# Mutations in a nanobody designed against a Williamsia MmcQ/YjbR protein

The target was an MmcQ/YjbR family DNA-binding protein from Williamsia. Its site was a largely helical surface on which acidic residues surrounded a hydrophobic patch, extending to the C-terminus. Nothing was tested in the laboratory, and all structures and effects on binding were computed predictions.

Target sequence: MTLSWESLCARAVELPEVTIGDHHGMGAIRFRKNVLATRPDDVVVRIMVAEDQIDETVAEFDWCTTVMWGAKPSAVAVTLAEADPEVVFDLLTDAWRRRAPKTMVARFDGL

Starting nanobody (VHH) sequence: QVQLVESGGGVVQPGRSLRLSCAASGFTFSRFRMGWYRQAPGKQRELVASISGSISSTNYADSVKGRFTISRDNSKNTMYLQMNSLKPEDTAVYYCATGPGIFARAESMDHWGQGTQVTVSS

Modelled complex:
Amino acid sequence: MTLSWESLCARAVELPEVTIGDHHGMGAIRFRKNVLATRPDDVVVRIMVAEDQIDETVAEFDWCTTVMWGAKPSAVAVTLAEADPEVVFDLLTDAWRRRAPKTMVARFDGL
Amino acid sequence: QVQLVESGGGVVQPGRSLRLSCAASGFTFSRFRMGWYRQAPGKQRELVASISGSISSTNYADSVKGRFTISRDNSKNTMYLQMNSLKPEDTAVYYCATGPGIFARAESMDHWGQGTQVTVSS
């Protein structure tokens, strides 16, 4: 199955307190007021991967590229047509884990 | 408490097969990446195979591709490693492990089993 923004969003809202919205005219996936992912166009999705994991993520998957904010890596761009949907959902879930309270994450993880 | 318990190890002749099992409890199994790792005496622990929670994504060390198959049954909270065409160099303690995120490298894993010995010898 090819990943789409719609299928990513359908799975994203299964994460606690995740909503779909808008960020500067782009579709966005949020946890509360934190952006986890955006849709800048029909080709890519940007996932807010931790800064210290961006290089490794891009090296691992040839359908990922680095998104820069000025001189600093800020996110990973995922090419929707090429991506493994489960890896992308795992990236999104990890982005959520970094933002969510420890008790919420523990409940979600069954801990 | 997260628990991972390996079973199925043993002593076998080269060319034979073994099937390892990893029974998991204390967390929501289907939401976590699982992996098999091995450590031979005097060597660092290395990835053998990993599998995503949805079972659609697997990764294998080059040394085991075509011989080993990782699988999981989320209804039984169990991961498996089918090891065919075993070689003396496969001799090691085999560990199952789990962790968050997408990376299968051992440094990314939060929880480990106690290990099960696999010995391949004449």

Residues were numbered sequentially along each chain, without an antibody numbering scheme. In the starting design, binder CDR1 residues Thr28, Arg31 and Phe32 held the target's C-terminal segment, and Ser54 of CDR2 rested on target Glu86. In CDR3, Pro100 lay against target Arg97, Ile102 covered the hydrophobic patch, and Phe103 and Arg105 met the helix bearing target Glu56. Each design was made from the running best and compared with it.

## 1. S54I

Binding with S54I was predicted to worsen. Binder Ser54, in CDR2, had packed against target Glu86, whereas the isoleucine variant could not be placed reliably. A branched hydrocarbon may have suited this acidic neighbour less well than a small polar side chain. Serine was kept.

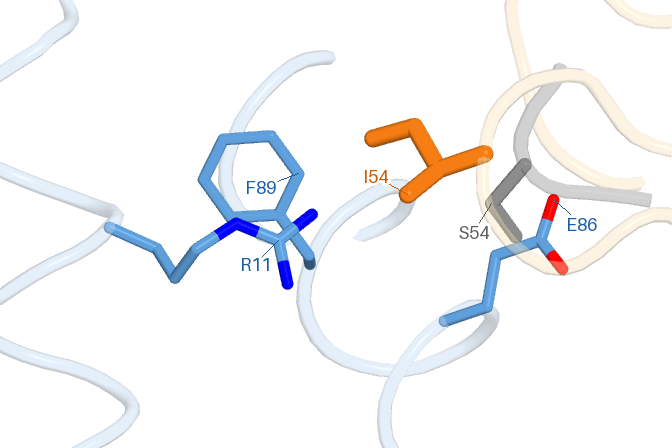
The S54I mutation, with the old side chain in gray, the new one in orange, and target Arg11, Glu86 and Phe89 in blue. The close-ups each come from a single predicted structure, whose polar contacts are dashed; the text follows the consensus of the predictions, so the two can differ.

## 2. F32Y

The F32Y variant was predicted to be severely impaired in binding. The ring of binder Phe32, in CDR1, had lain against target Asp109, and with tyrosine no dependable complex emerged. Because tyrosine adds only a hydroxyl, the ring may have occupied a space with no room or partner for that group. Phenylalanine was retained.

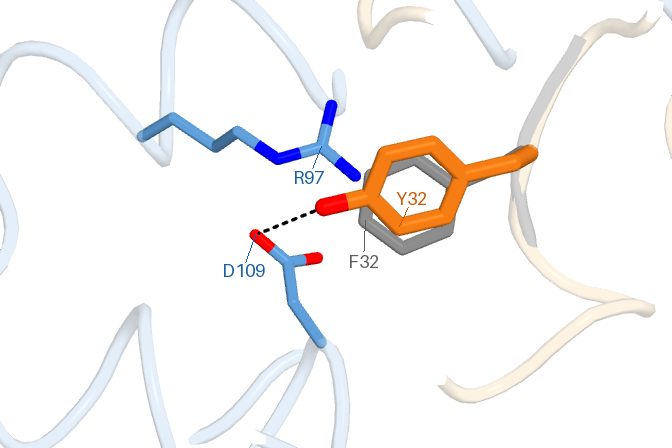
The F32Y mutation with target Arg97 and Asp109.

## 3. S52T

According to the model, S52T likely had little effect on binding. Serine and threonine at this CDR2 position both only grazed target Asp90, suggesting that the extra methyl group was accommodated without adding anything useful. The running best did not change.

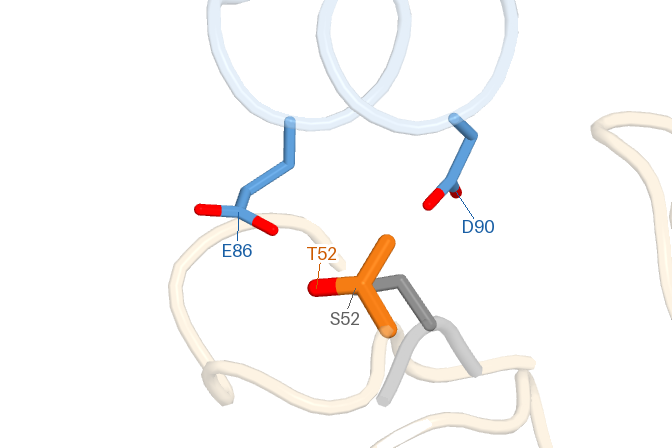
The S52T mutation with target Glu86 and Asp90.

## 4. F27S

The binder with F27S was predicted to fall far short of the running best. Its Phe27, in CDR1, had made only glancing contact with target Asp109, Gly110 and Leu111, yet the serine variant had no well-defined placement. Such light contacts hardly explained the loss, so the large hydrophobic side chain may have supported the loop itself. The mutation was dropped.

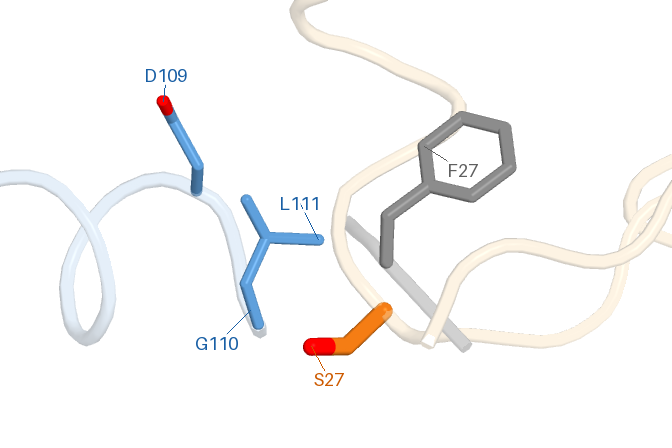
The F27S variant laid onto the earlier design's pose, with target Asp109, Gly110 and Leu111.

## 5. R31S

Binding with R31S was computed to worsen sharply. Binder Arg31, in CDR1, had packed against target Phe108 and hydrogen-bonded to its backbone. The variant's position on the target was uncertain, but serine was probably too short to supply either interaction. Arginine stayed.

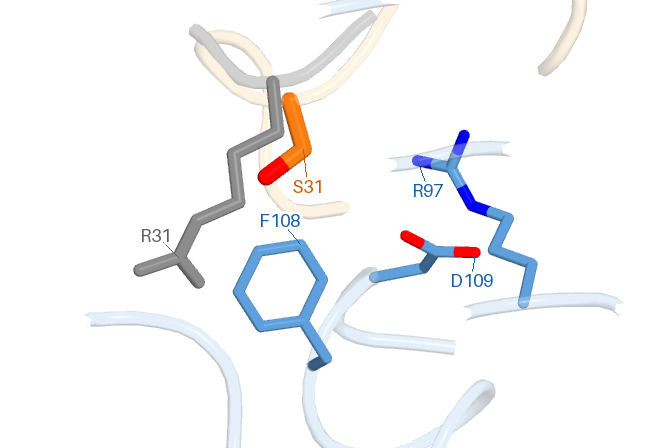
The R31S mutation with target Arg97, Phe108 and Asp109.

## 6. F27N

In terms of predicted binding, the F27N variant was greatly impaired. Binder Phe27 had brushed the target's last three residues, and no trustworthy contacts could be assigned to asparagine. Like serine, this smaller polar residue presumably lacked the hydrophobic bulk to brace CDR1. It was not carried forward.

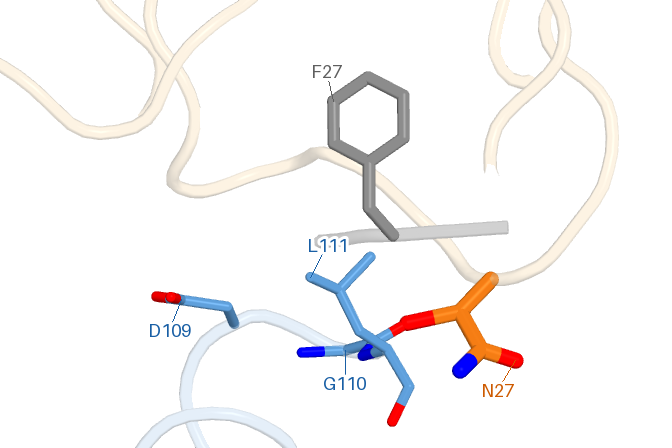
The F27N mutation with target Asp109, Gly110 and Leu111.

## 7. R33D

The model indicated that R33D likely diminished binding greatly. Binder Arg33, in CDR1, had no persistent contact with the target, and the variant gave no reliable complex, so contacts did not explain the result. One possibility was that the new carboxylate was repelled by the acidic site. The mutation was rejected.

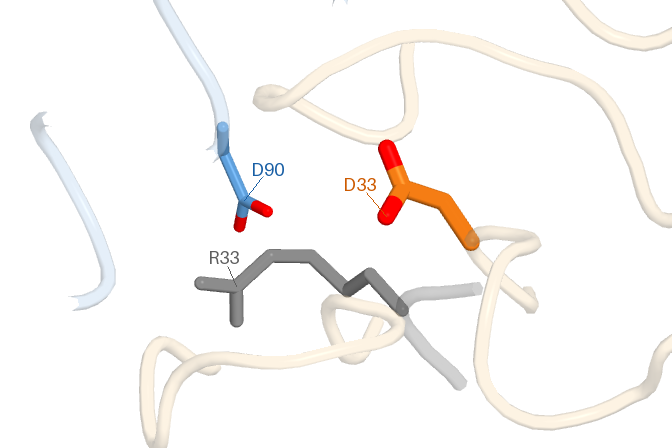
The R33D mutation with target Asp90.

## 8. S52K, I102Y and F103Q

The binder with S52K, I102Y and F103Q was predicted to underperform the running best. Its Ser52 had only skimmed target Asp90, but in CDR3 Ile102 had nestled against target Phe61, Val87, Asp90 and Leu91, and Phe103 against target Gln53, Glu56 and Thr57. The variant's binding geometry was unresolved. Disturbed CDR3 packing was a plausible cause, although the three effects could not be separated. None of the mutations was kept.

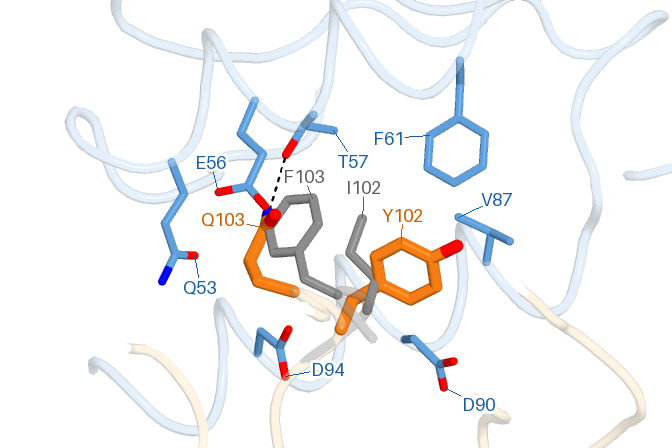
The I102Y and F103Q mutations with target Gln53, Glu56, Thr57, Phe61, Val87, Asp90 and Asp94.

## 9. R105Y

Binding with R105Y was expected to be much worse. Binder Arg105, in CDR3, had formed a salt bridge with target Glu56, and the variant could not be positioned with any certainty. Neutral tyrosine cannot form that ion pair, which probably accounted for the loss. Arginine was retained.

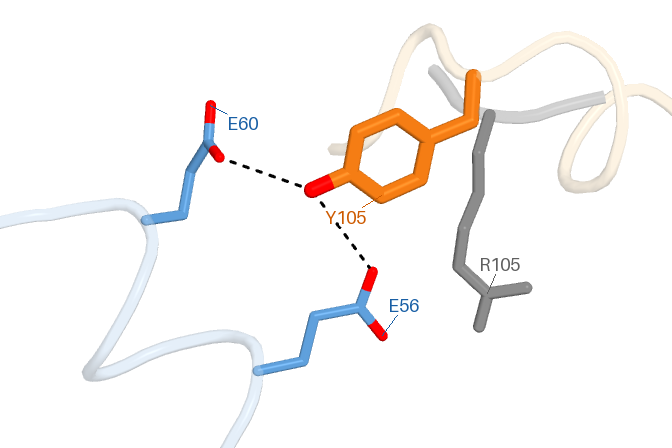
The R105Y mutation with target Glu56 and Glu60.

## 10. G26S

The G26S variant was strongly impaired in modelled binding. Binder Gly26, at the start of CDR1, had scarcely touched target Gly110 and Leu111, and the serine variant lacked a dependable placement. These contacts offered little explanation, but glycine may have allowed a backbone shape that serine disfavoured. The starting design remained the running best.

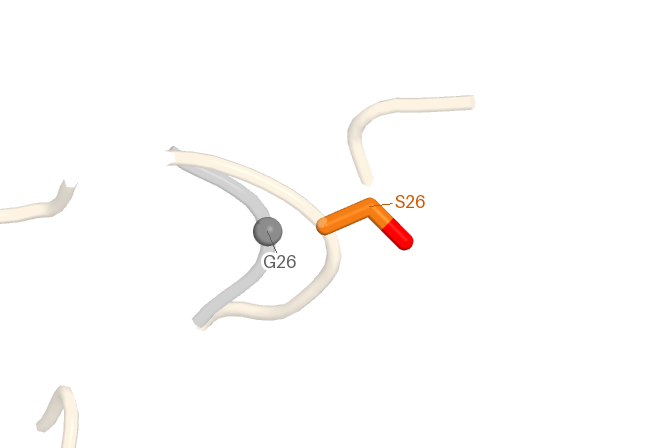
The G26S mutation, with no target residue close enough to be drawn.

## 11. S57H

From the model's prediction, S57H likely enhanced binding greatly. Binder Ser57, in CDR2, had only just reached target Asp84 and Val87. Histidine hydrogen-bonded to target Glu60 and packed against Phe61 and Val87, its polar ring apparently suiting the border between acidic and hydrophobic surface. Hydrogen bonds also appeared from binder Ser56 to target Asp84 and from binder Asn59 to target Glu60. This design became the running best.

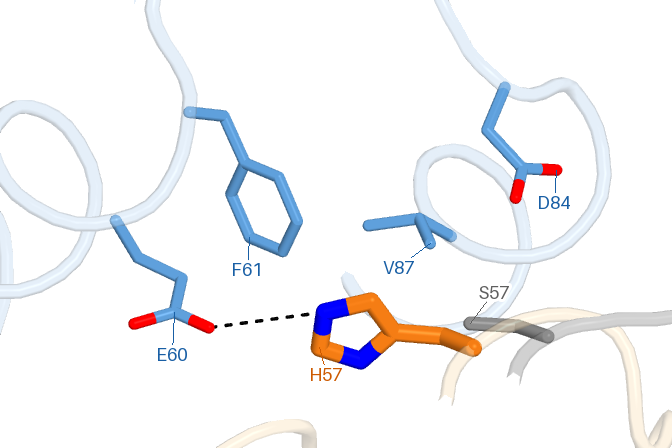
The S57H mutation with target Glu60, Phe61, Asp84 and Val87.

## 12. S56R

The binder with S56R was predicted to underperform the running best by a wide margin. Its Ser56, in CDR2, had hydrogen-bonded to target Asp84 and rested on Glu86. Arginine preserved the Glu86 packing but lost the hydrogen bond and formed no salt bridge. A short, well-placed hydroxyl seemed to matter more here than complementary charge, and serine was kept.

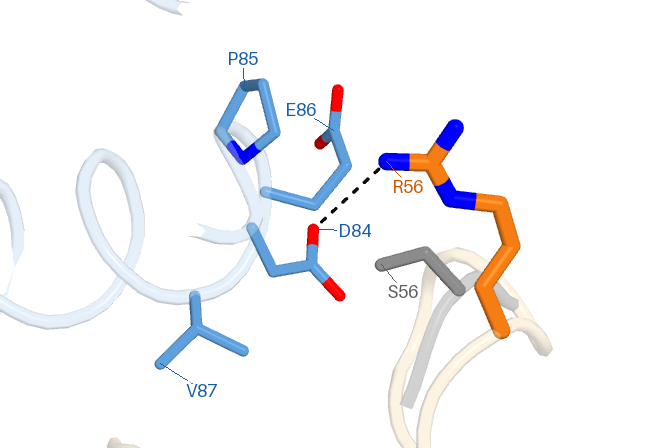
The S56R mutation with target Asp84, Pro85, Glu86 and Val87.

## 13. R31Y

Binding with R31Y was predicted to deteriorate steeply. In the running best, binder Arg31 hydrogen-bonded through its backbone to target Arg97, besides packing against target Phe108 and bonding to that residue's backbone. The variant yielded no credible arrangement. Together with R31S, this suggested that bulk alone could not replace arginine's flexible reach and charged, hydrogen-bonding tip. The mutation was discarded.

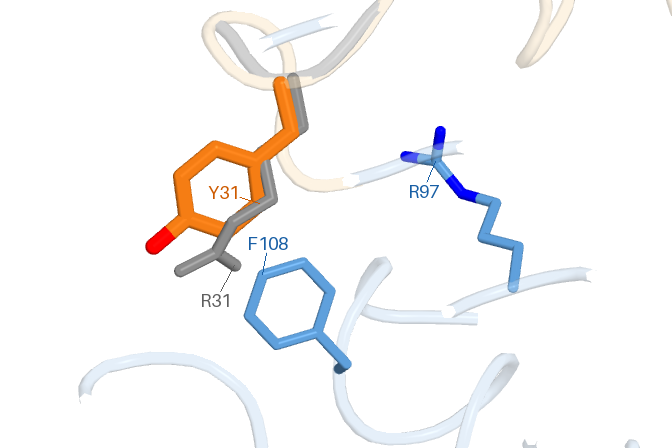
The R31Y mutation with target Arg97 and Phe108.

## 14. F27Q, S56W and R105H

The variant with F27Q, S56W and R105H was heavily impaired in computed binding. Beforehand, binder Phe27 had leaned on target Leu111, binder Ser56 had engaged target Asp84 and Glu86, and binder Arg105 had formed a salt bridge with target Glu56. The new contacts could not be established. Each position had already been sensitive to a different single mutation, so any of the three could have contributed. None was adopted.

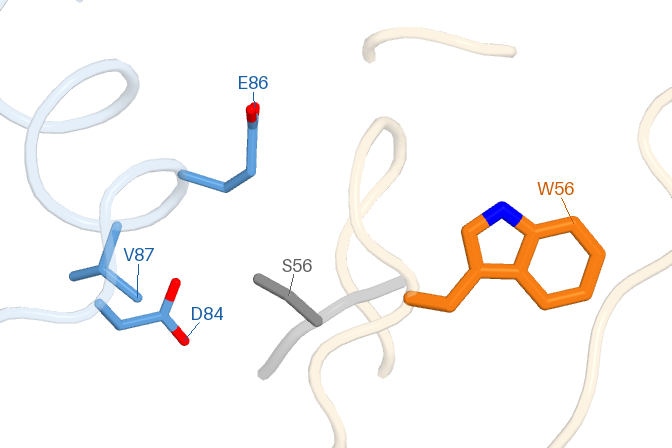
The S56W mutation with target Asp84, Glu86 and Val87.

## 15. G53S, I55G and S108Y

According to the model, G53S, I55G and S108Y together likely enhanced binding. None of the original binder residues had contacted the target consistently. In CDR2, the new Ser53 hydrogen-bonded to target Asp90 while Gly55 still made no lasting contact, and in CDR3 Tyr108 lightly touched target Gln53 and Glu56. The hydrogen bond offered one explanation, but no design isolated its contribution. All three mutations joined S57H in the running best.

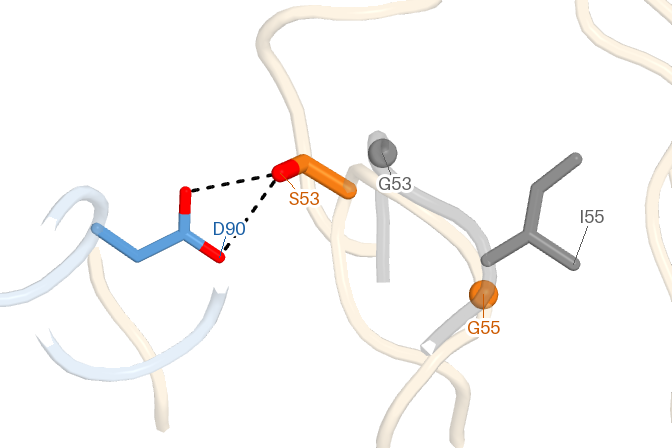
The G53S and I55G mutations with target Asp90.

## 16. F27V

The binder with F27V was expected to underperform the running best. Valine packed against target Leu111, where phenylalanine had only grazed Asp109, Gly110 and Leu111, so direct contact did not explain the decline. Although hydrophobic, the short, branched valine may have supported CDR1 less fully. Phenylalanine stayed.

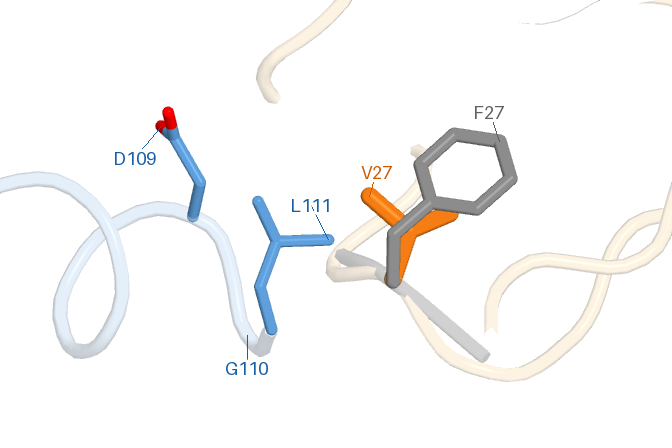
The F27V mutation with target Asp109, Gly110 and Leu111.

## 17. S53R

Binding with S53R was predicted to hold roughly steady. Binder Ser53 had hydrogen-bonded to target Asp90. Arginine packed against that residue, bonded to its backbone and formed salt bridges with target Asp90 and Asp94, but also approached the positive charge of target Arg97. Repulsion and the cost of ordering a long side chain may have offset the gains. The running best kept serine.

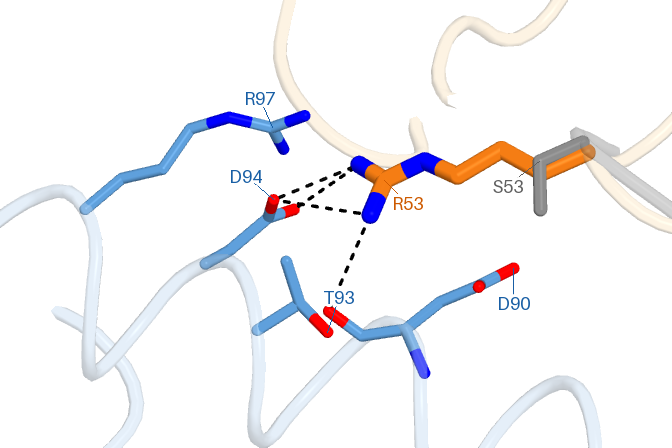
The S53R mutation with target Asp90, Thr93, Asp94 and Arg97.

## 18. F27L

In predicted binding, the F27L variant was essentially unchanged. Leucine made the same faint contacts as phenylalanine with target Asp109, Gly110 and Leu111. Set beside serine, asparagine and valine, it suggested that binder position 27 needed a large hydrophobic side chain, though not necessarily an aromatic one. Phenylalanine was retained.

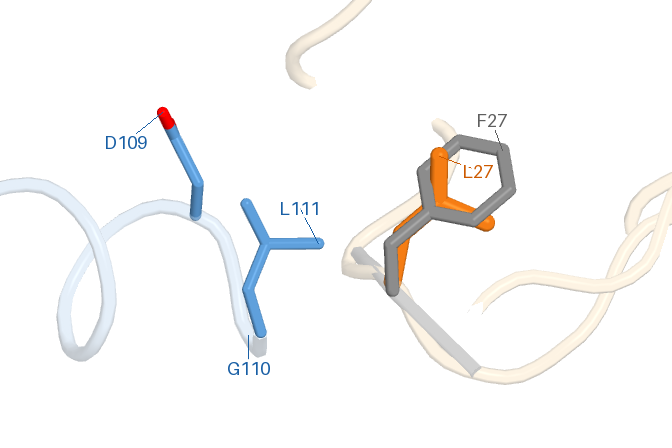
The F27L mutation with target Asp109, Gly110 and Leu111.

## 19. R33L

The model indicated that R33L likely enhanced binding. Neither arginine nor leucine at this CDR1 position touched the target steadily, but binder Ile102 regained the packing against target Val87 seen in the starting design. Leucine may therefore have acted indirectly by helping to seat CDR3. The result also implied that R33D had suffered from the added aspartate more than from the missing arginine. R33L was carried forward.

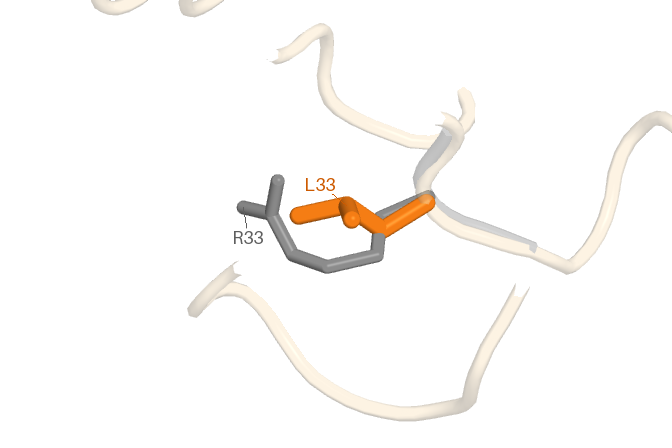
The R33L mutation, with no target residue near enough to be shown.

## The overall best design

Design 19 was the best of the series. It carried R33L, G53S, I55G, S57H and S108Y, had a confidently modelled interface, and was predicted to bind far better than the starting design.

Final sequence: QVQLVESGGGVVQPGRSLRLSCAASGFTFSRFLMGWYRQAPGKQRELVASISSSGSHTNYADSVKGRFTISRDNSKNTMYLQMNSLKPEDTAVYYCATGPGIFARAEYMDHWGQGTQVTVSS

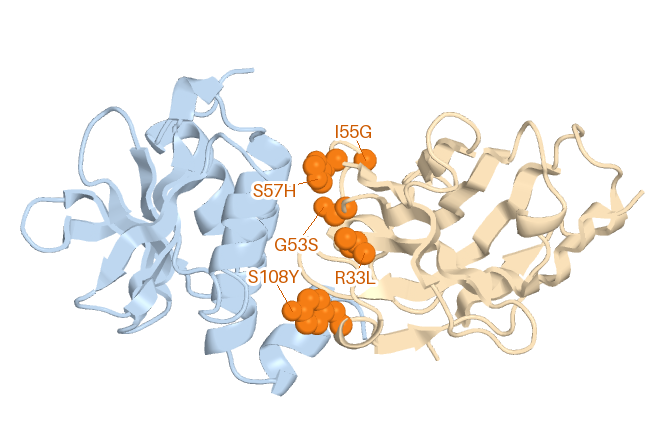
The whole final complex, with the target in pale blue, the binder in pale orange and the side chains that differ from the start as orange spheres.

## What the predictions favoured

The predictions favoured a binder that covered the target's hydrophobic patch and offered well-placed polar partners to the surrounding acids. In CDR3, this meant aliphatic Ile102 on target Phe61, Val87 and Leu91, aromatic Phe103 along target Glu56, Thr57 and Glu60, and positive Arg105 paired with target Glu56. In CDR2, His57 gave the largest predicted gain, spanning target Glu60 and the patch with support from binder Asn59. Small hydroxyl side chains suited binder positions 54 and 56, beside target Glu86 and Asp84, while position 53 accepted serine or arginine opposite target Asp90.

At the target's C-terminus, the favoured CDR1 kept Thr28 and Arg31 for hydrogen bonds to the target backbone and Phe32 for packing. It also kept residues with little direct contact: glycine at 26, phenylalanine or leucine at 27, and leucine at 33.

The predictions argued against small or polar residues at binder position 27, serine at 26, tyrosine at 32, aspartate at 33, bulk at 54 or 56, and replacement of Arg31 or Arg105. Despite the site's acidity, adding arginine at 53 or 56 brought no predicted gain, so fit and hydrogen-bond placement appeared to matter more than extra positive charge.